# Designing a minibinder against a DUF1488 family protein

Our target was a DUF1488 family protein from Comamonadaceae: MASLSISNAVAGLDGIEFTGTAGALQQRFVLYRDGLEDLEYQLFETDEALMQAFLRHKLHIAKVAAKALDEGKAGPRMIVLQSLLL

We began with this 93-residue minibinder: SEVFRSLRERVRNLIKELAKGKGVKAIRTVEEYEGEDGKIYYLVTVKVKKEGVPLGSTLRVPEDKVDEAIEIIRDMIKNLLDKVIEEVERRRQ

The predicted pose of the binder on its target:
């Protein structure tokens, strides 16, 4: 499994923005709230609830983010994670 | 994009409105992709669940038809809610 660590997670307009680090590579991501709401089968009414959901699924999110990097999506723009389905 | 963000929020608000008071959990995902024709499309998925019974449906919406699609999406949500409620009622018998 690709070793990707997550840091600097913040709630934004579209969801959770965060930094993924894999070796020497640092990449910004935005995870749309849809993915977490789908995974937990509930709508989150506050940024706090959304962030708590993010933290509960941090390892799974790291896997999805690592897969996006393996697909060659790294770059100066944020990688958009529209879904948490693998 | 602003259309993508707006669509996600509009669908979220529709499921909150239509599922209110029905004892149904409802969620949506909206995915954006560029078709082979170079145009932007959205895949709108709505899922509902009541007493462990799940149903879902997906609609493909061209970016330039989002406003027209809202009523279709509303009807899709209503149908999903009606069907999941009907199925729960059937199982209770």
């Amino acid at each position: 499994m690709a070793s990707l660590s997550i840091s600097n997670a913040v709630a934004g307009l579209d969801g959770i923005e965060f930094t993924g680090t894999a070796g020497a590579l640092q990449q910004r991501f935005v995870l749309y709230r849809d993915g977490l709401e789908d995974l937990e089968y509930q709508l989150f009414e506050t940024d706090e609830a959304l962030m708590q959901a993010f933290l509960r699924h941090k390892l799974h999110i790291a896997k999805v983010a690592a897969k996006a990097l393996d697909e060659g999506k790294a770059g100066p723009r944020m990688i958009v994670l529209q879904s948490l389905l693998l | 994009s602003e259309v993508f963000r707006s669509l996600r929020e509009r669908v979220r608000n529709l499921i909150k409105e239509l599922a209110k008071g029905k004892g149904v959990k409802a969620i949506r995902t909206v995915e954006e992709y560029e078709g082979e024709d170079g145009k932007i499309y959205y895949l709108v998925t709505v899922k509902v669940k009541k007493e462990g019974v799940p149903l879902g449906s997906t609609l493909r919406v061209p970016e330039d038809k989002v406003d027209e699609a809202i009523e279709i999406i509303r009807d899709m949500i209503k149908n999903l809610l009606d069907k999941v409620i009907e199925e729960v009622e059937r199982r209770r018998q």

Let's start with the site. The target offered acidic side chains at D14, D34, E37, D38 and E45, with Y32, Y41 and L43 providing surfaces to lean on. The binder met them with its first helix and its first two strands.

Every structure and effect here was computed, and none was confirmed by experiment. In each round, a script made substitutions in the baseline, the best binder up to that point.

## Round 1: R5Q and K16E

After R5Q and K16E, predicted binding to the target fell sharply. On the binder's first helix, R5 had formed a salt bridge with target D14, while K16 had paired with target E45 and rested on L43. The variant could not be placed reliably. Removing positive charge and adding a carboxylate near E45 plausibly made a poor match for this acidic site, and the baseline stayed.

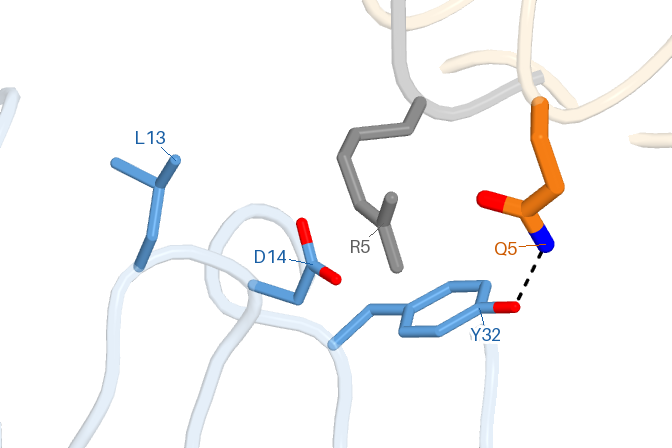
R5Q is shown with the old side chain in gray, the new one in orange, and target L13, D14 and Y32 in blue. Here and below, any dashes link polar atoms that lie close in one sampled model; the text follows the consensus of the predictions, so the two can differ.

## Round 2: R5N and R8N

Modelled binding by the R5N and R8N variant deteriorated severely. Binder R8, a helical turn from R5, had bridged target D14 and D34 and lain against Y32. Asparagine is short and neutral, so it could replace the salt bridges of neither arginine. No dependable complex emerged, and the pair was dropped.

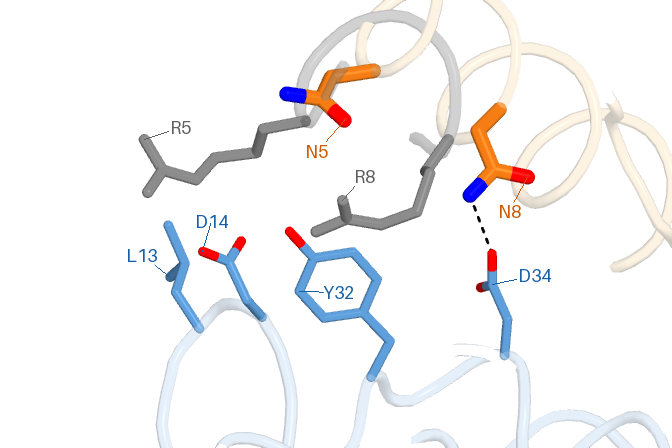
R8N and R5N are shown near target L13, D14, Y32 and D34.

## Round 3: R8I and E32R

The R8I and E32R variant probably bound far less well, according to the prediction. Isoleucine removed the charge facing target D14 and D34. Binder E32, on the first strand, had made a backbone hydrogen bond to target Q82, which a new side chain need not break. That made R8I the likelier cause, though the discarded variant gave no trustworthy arrangement to inspect.

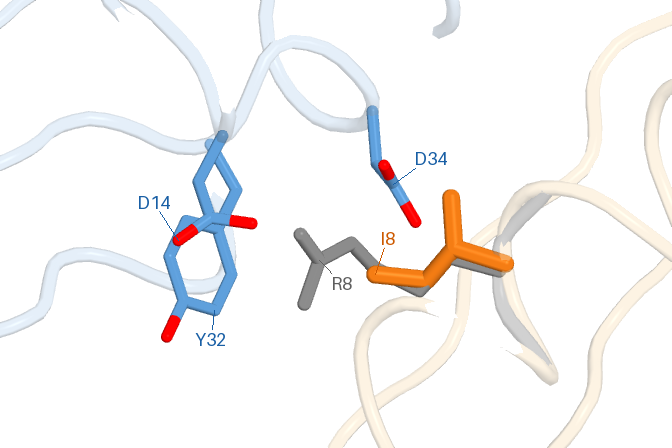
R8I is laid onto the earlier design's pose beside target D14, Y32 and D34.

## Round 4: T29V and D37S

After T29V and D37S, predicted binding to the target improved. On the binder's first strand, V29 sat against target D34 and D38 just as threonine had, with a methyl group replacing the hydroxyl. Binder position 37, in a loop, had no lasting contact before or after.

Elsewhere, binder R12 gained a salt bridge to target E45, and binder I27 reached target L43, while binder F4 and I15 lost their packing on target Q82 and L43, respectively. The interface may have settled a little differently, but we couldn't credit either substitution alone. Both entered the baseline.

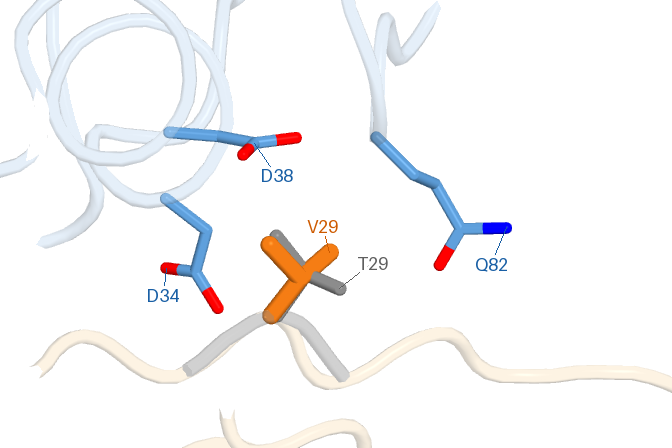
T29V is shown with target D34, D38 and Q82.

## Round 5: R8Y and E31T

Computed binding deteriorated greatly with R8Y and E31T. Besides its salt bridges, binder R8 had been hydrogen bonding to the backbone of target D14, and binder E31 had touched target Q82 from the first strand. Tyrosine offered bulk without charge, apparently a poor trade between aspartates. The binder's placement became uncertain, and neither change was kept.

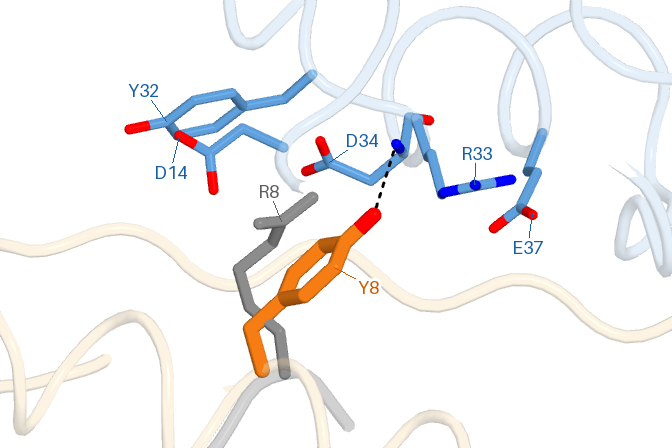
R8Y is shown among target D14, Y32, R33, D34 and E37.

## Round 6: V30I and E31H

The V30I and E31H variant probably bound better, by the prediction. These first-strand neighbours kept their roles: I30 made the same backbone hydrogen bond to target D34, and H31 still leaned on target Q82. Binder R5 added packing on target D14, and binder R28 on target L43. Binder R8 shifted from target Y32 to R33, losing its hydrogen bond to the D14 backbone, and binder R12 no longer sat near the like charge of target R33.

Shedding a negative charge near an acidic surface may have helped, although the local contacts didn't explain the gain. Both substitutions were carried forward.

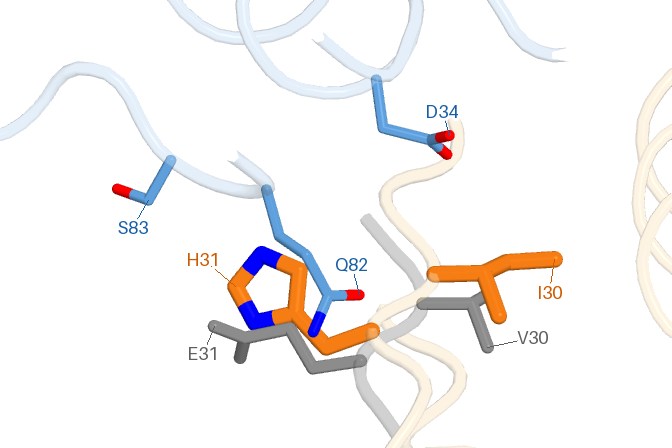
V30I and E31H are shown with target D34, Q82 and S83.

## Round 7: R8E and K47R

After R8E and K47R, predicted binding was much reduced. Binder K47, on the second strand, had paired with target D38 and lain against Y41. Arginine preserved that charge, whereas R8E put an acid where target D14 and D34 would be expected to repel it. That seemed the likelier reason no convincing complex formed. The baseline held.

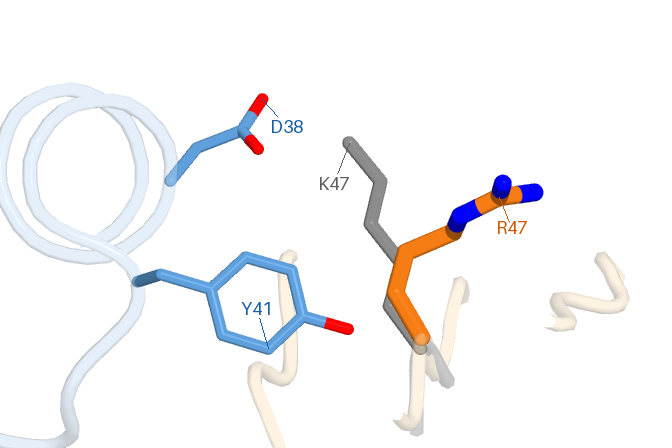
K47R is overlaid on the earlier design's pose near target D38 and Y41.

## Round 8: K25A and I27V

Modelled binding deteriorated sharply with K25A and I27V. Yet on the first strand, A25 still touched target Y41, and V27 still met target Y41, Q42 and L43. Binder R12 gained a hydrogen bond to the backbone of target F44, while binder E32 lost one to target Y32. Smaller side chains may have covered this target loop less fully, and a positive charge was gone, but the contacts hardly explained so large a drop. The pair was set aside.

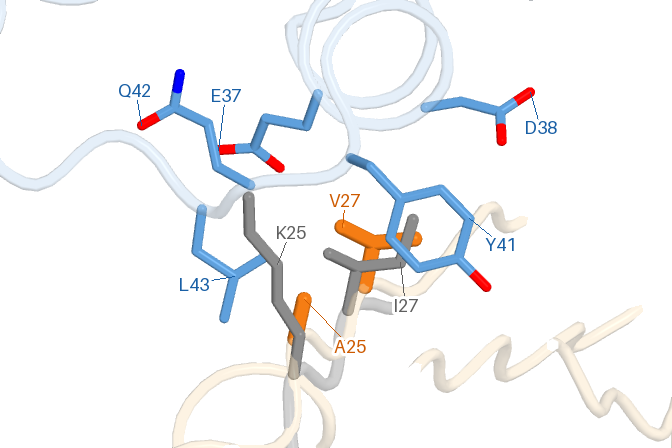
I27V and K25A are shown with target E37, D38, Y41, Q42 and L43.

## Round 9: R12G and K47I

For the R12G and K47I variant, binding was expected to be far weaker. The substitutions removed the charges that had paired with target E45 and D38, respectively, and glycine may also have loosened the binder's first helix. No reliable binding mode appeared, so we stayed with the baseline.

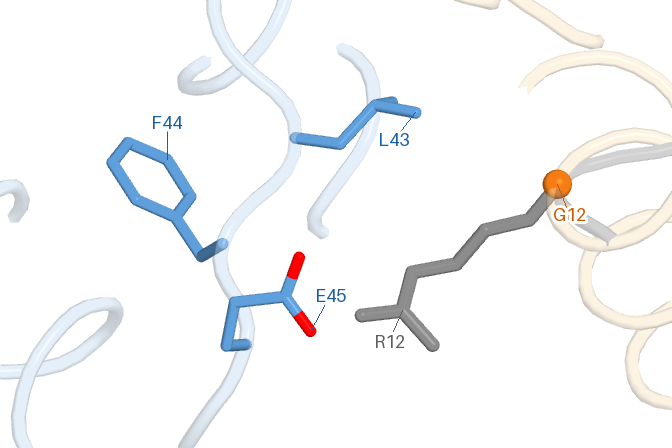
R12G is laid onto the earlier design's pose beside target L43, F44 and E45.

## Round 10: R12K and I30K

After R12K and I30K, computed binding dropped steeply. Lysine kept the charge of binder R12, but with less reach toward target E45. Binder I30 had held target D34 through its backbone, and losing a branched, strand-favoring residue may have unsettled that geometry. The rejected variant had no clear placement to tell these explanations apart.

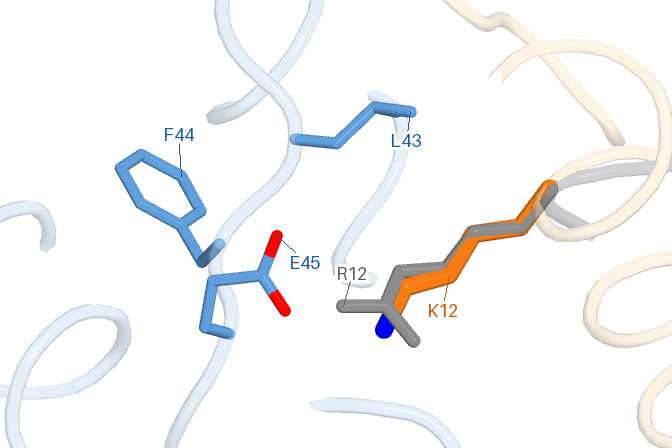
R12K is overlaid on the earlier design's pose with target L43, F44 and E45.

## Round 11: H31I and K47F

Predicted binding deteriorated severely with H31I and K47F. Binder H31 had rested on target Q82, and binder K47 had served both target D38 and Y41. Phenylalanine might suit a neighbouring tyrosine, but it could not form a salt bridge with aspartate. The new contacts remained uncertain, and neither substitution survived.

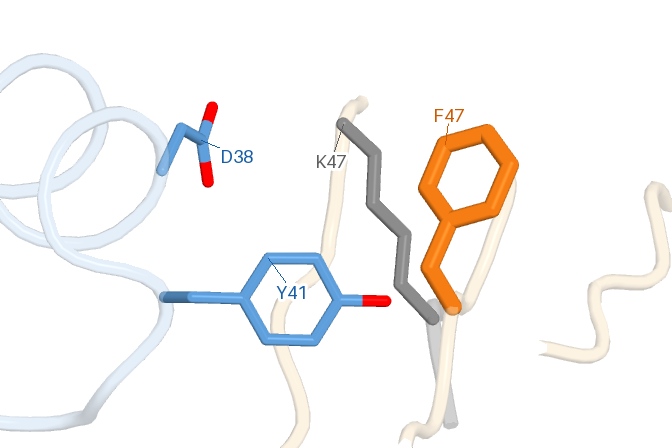
K47F is shown beside target D38 and Y41.

## Round 12: R28K and H31E

The R28K and H31E variant probably bound less well, as modelled. On the first strand, R28 had paired with target E37 and leaned on L43, despite the nearby positive charge of target R33. Lysine kept the E37 bridge and added one to target D34, but gave up L43. Binder E31 still touched target Q82.

Meanwhile, binder R12 picked up target E37 and L43 while approaching R33, and binder E32 lost its hydrogen bond to target Y32. New salt bridges were thus no guarantee of progress, perhaps because the restored acid at binder position 31 offset them. The baseline stood.

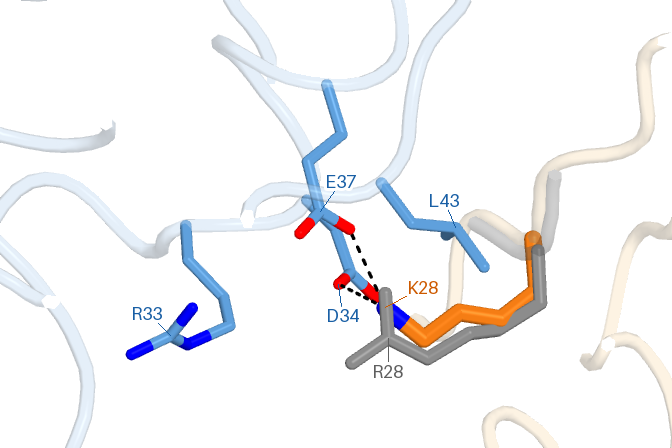
R28K is shown among target R33, D34, E37 and L43.

## Round 13: R28F and K47M

After R28F and K47M, predicted binding was greatly reduced. These hydrophobic side chains might have suited target L43 and Y41, but neither could replace the salt bridges to E37 and D38 on the target's helix. The variant found no credible docking arrangement and was dropped.

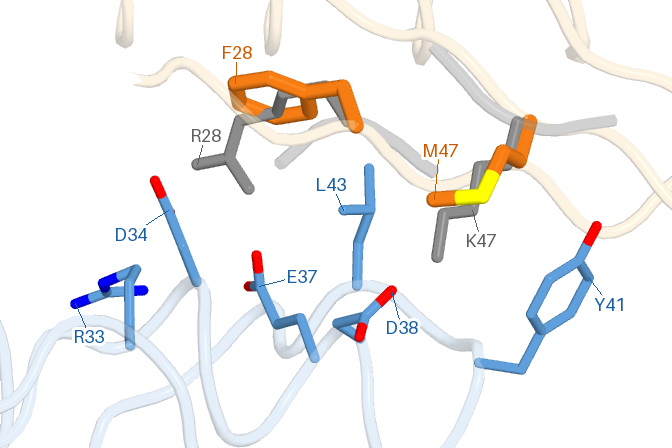
R28F and K47M are shown near target E37, D38, Y41 and L43.

## Round 14: R5I and R8N

Computed binding deteriorated heavily with R5I and R8N. Binder R5 had lain against target L13 and paired with D14, while binder R8 had bridged target D14 and D34 and touched R33. As in round 2, neutralizing both left the complex ill-defined, suggesting that a hydrophobic partner for L13 could not make up for the charges. The baseline was unchanged.

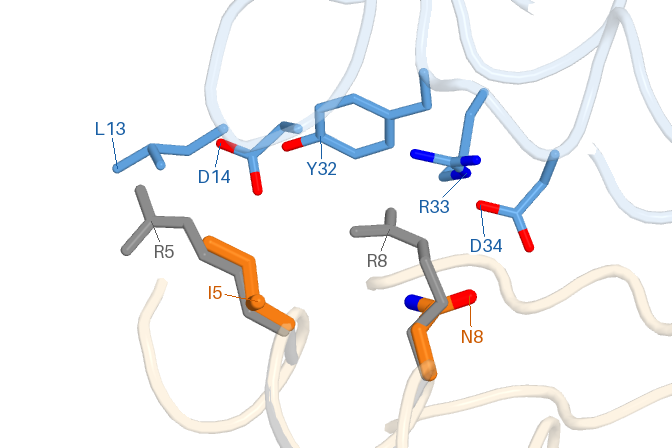
R8N and R5I are laid onto the earlier design's pose near target L13, D14, Y32, R33 and D34.

## Round 15: R28L and V29M

For the R28L and V29M variant, much weaker binding was expected. Leucine removed the charge facing target E37, while methionine put a long, flexible chain where compact valine had met target D38. Either could have disturbed the first strand's fit, but no firm placement was available to judge. Both were discarded.

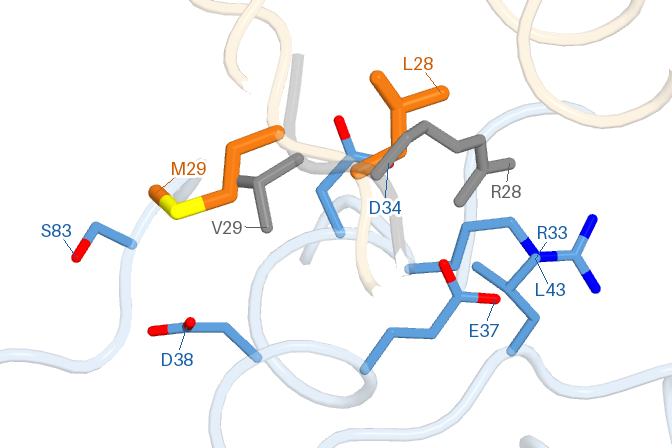
R28L and V29M are shown with target D34, E37, D38 and L43.

## Round 16: I15E and K47G

After I15E and K47G, modelled binding fell a long way. Binder I15, on the first helix, had only grazed target L43, and glutamate brought negative charge toward an acidic site. Glycine removed the side chain that had engaged target D38 and Y41, and may have weakened the second strand. The variant could not be positioned with confidence and was not kept.

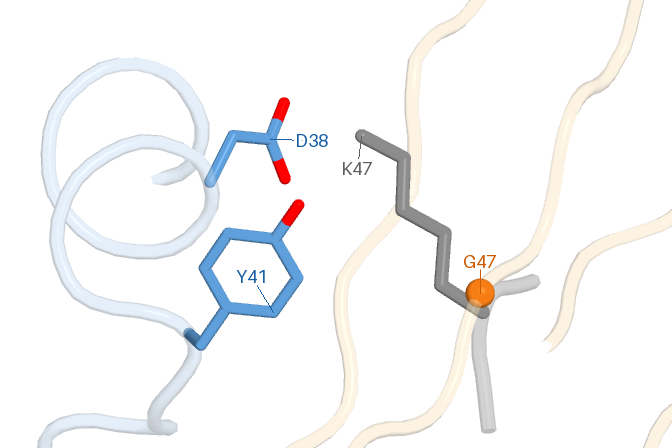
K47G is shown near target D38 and Y41.

## Round 17: V29Q and K47D

Predicted binding deteriorated sharply with V29Q and K47D. Binder Q29 stayed against target D38 and added a hydrogen bond to it, but binder D47 lost the salt bridge to D38 and only brushed target Y41. Among other shifts, binder I27 left target L43, while binder F4 regained target Q82. The new hydrogen bond apparently could not pay for the charge reversal, and the baseline remained.

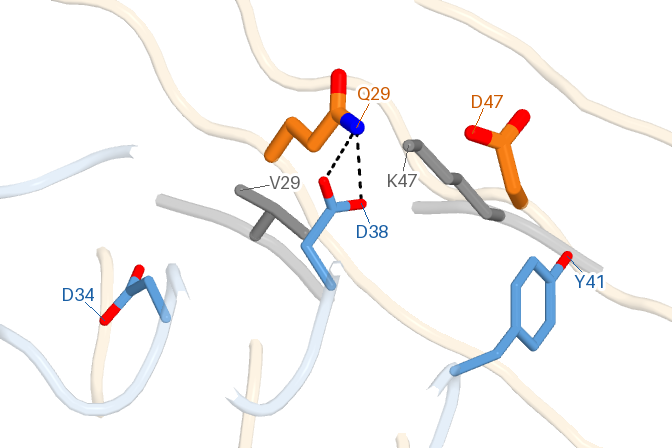
K47D and V29Q are shown with target D34, D38 and Y41.

## The best design and what the target favored

The best design came from round 6 and carried T29V, V30I, E31H and D37S. It had a confidently modelled interface and far better predicted binding than the start.

Here was its sequence: SEVFRSLRERVRNLIKELAKGKGVKAIRVIHEYEGESGKIYYLVTVKVKKEGVPLGSTLRVPEDKVDEAIEIIRDMIKNLLDKVIEEVERRRQ

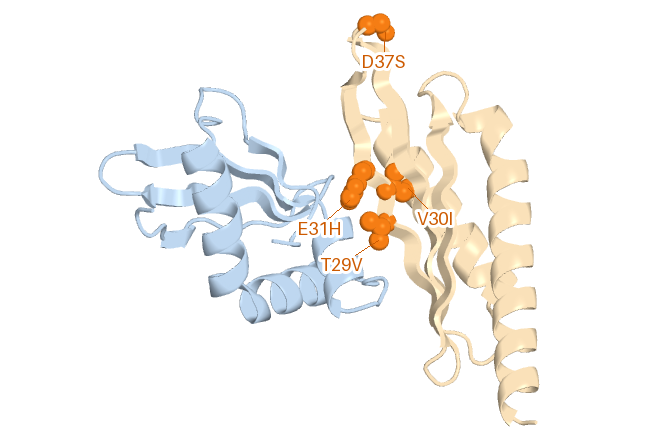
The final complex is shown with the target in pale blue, the binder in pale orange, and side chains that differ from the start as orange spheres.

So what did this target want? Substitutions always came in pairs, so lessons about single positions remained inferences. The predictions favored long, positive side chains facing the target's acids: binder R5 at D14, R8 between D14 and D34, R12 and K16 at E45, R28 at E37, and K47 at D38.

They also favored keeping the target's Y41 to L43 loop covered, with binder K25, I27, K47 and K49. Along the first strand, they preferred branched V29 and I30 followed by histidine, while backbone hydrogen bonds tied binder I30, E32 and V48 to target D34, Q82 and Y41, respectively.

The things to avoid, on these predictions, were neutralizing or reversing the binder's positive charges, especially at positions 8 and 47, and trimming the side chains over target Y41. Even exchanges between lysine and arginine appeared only in variants with weaker predicted binding, so they could not be assumed harmless.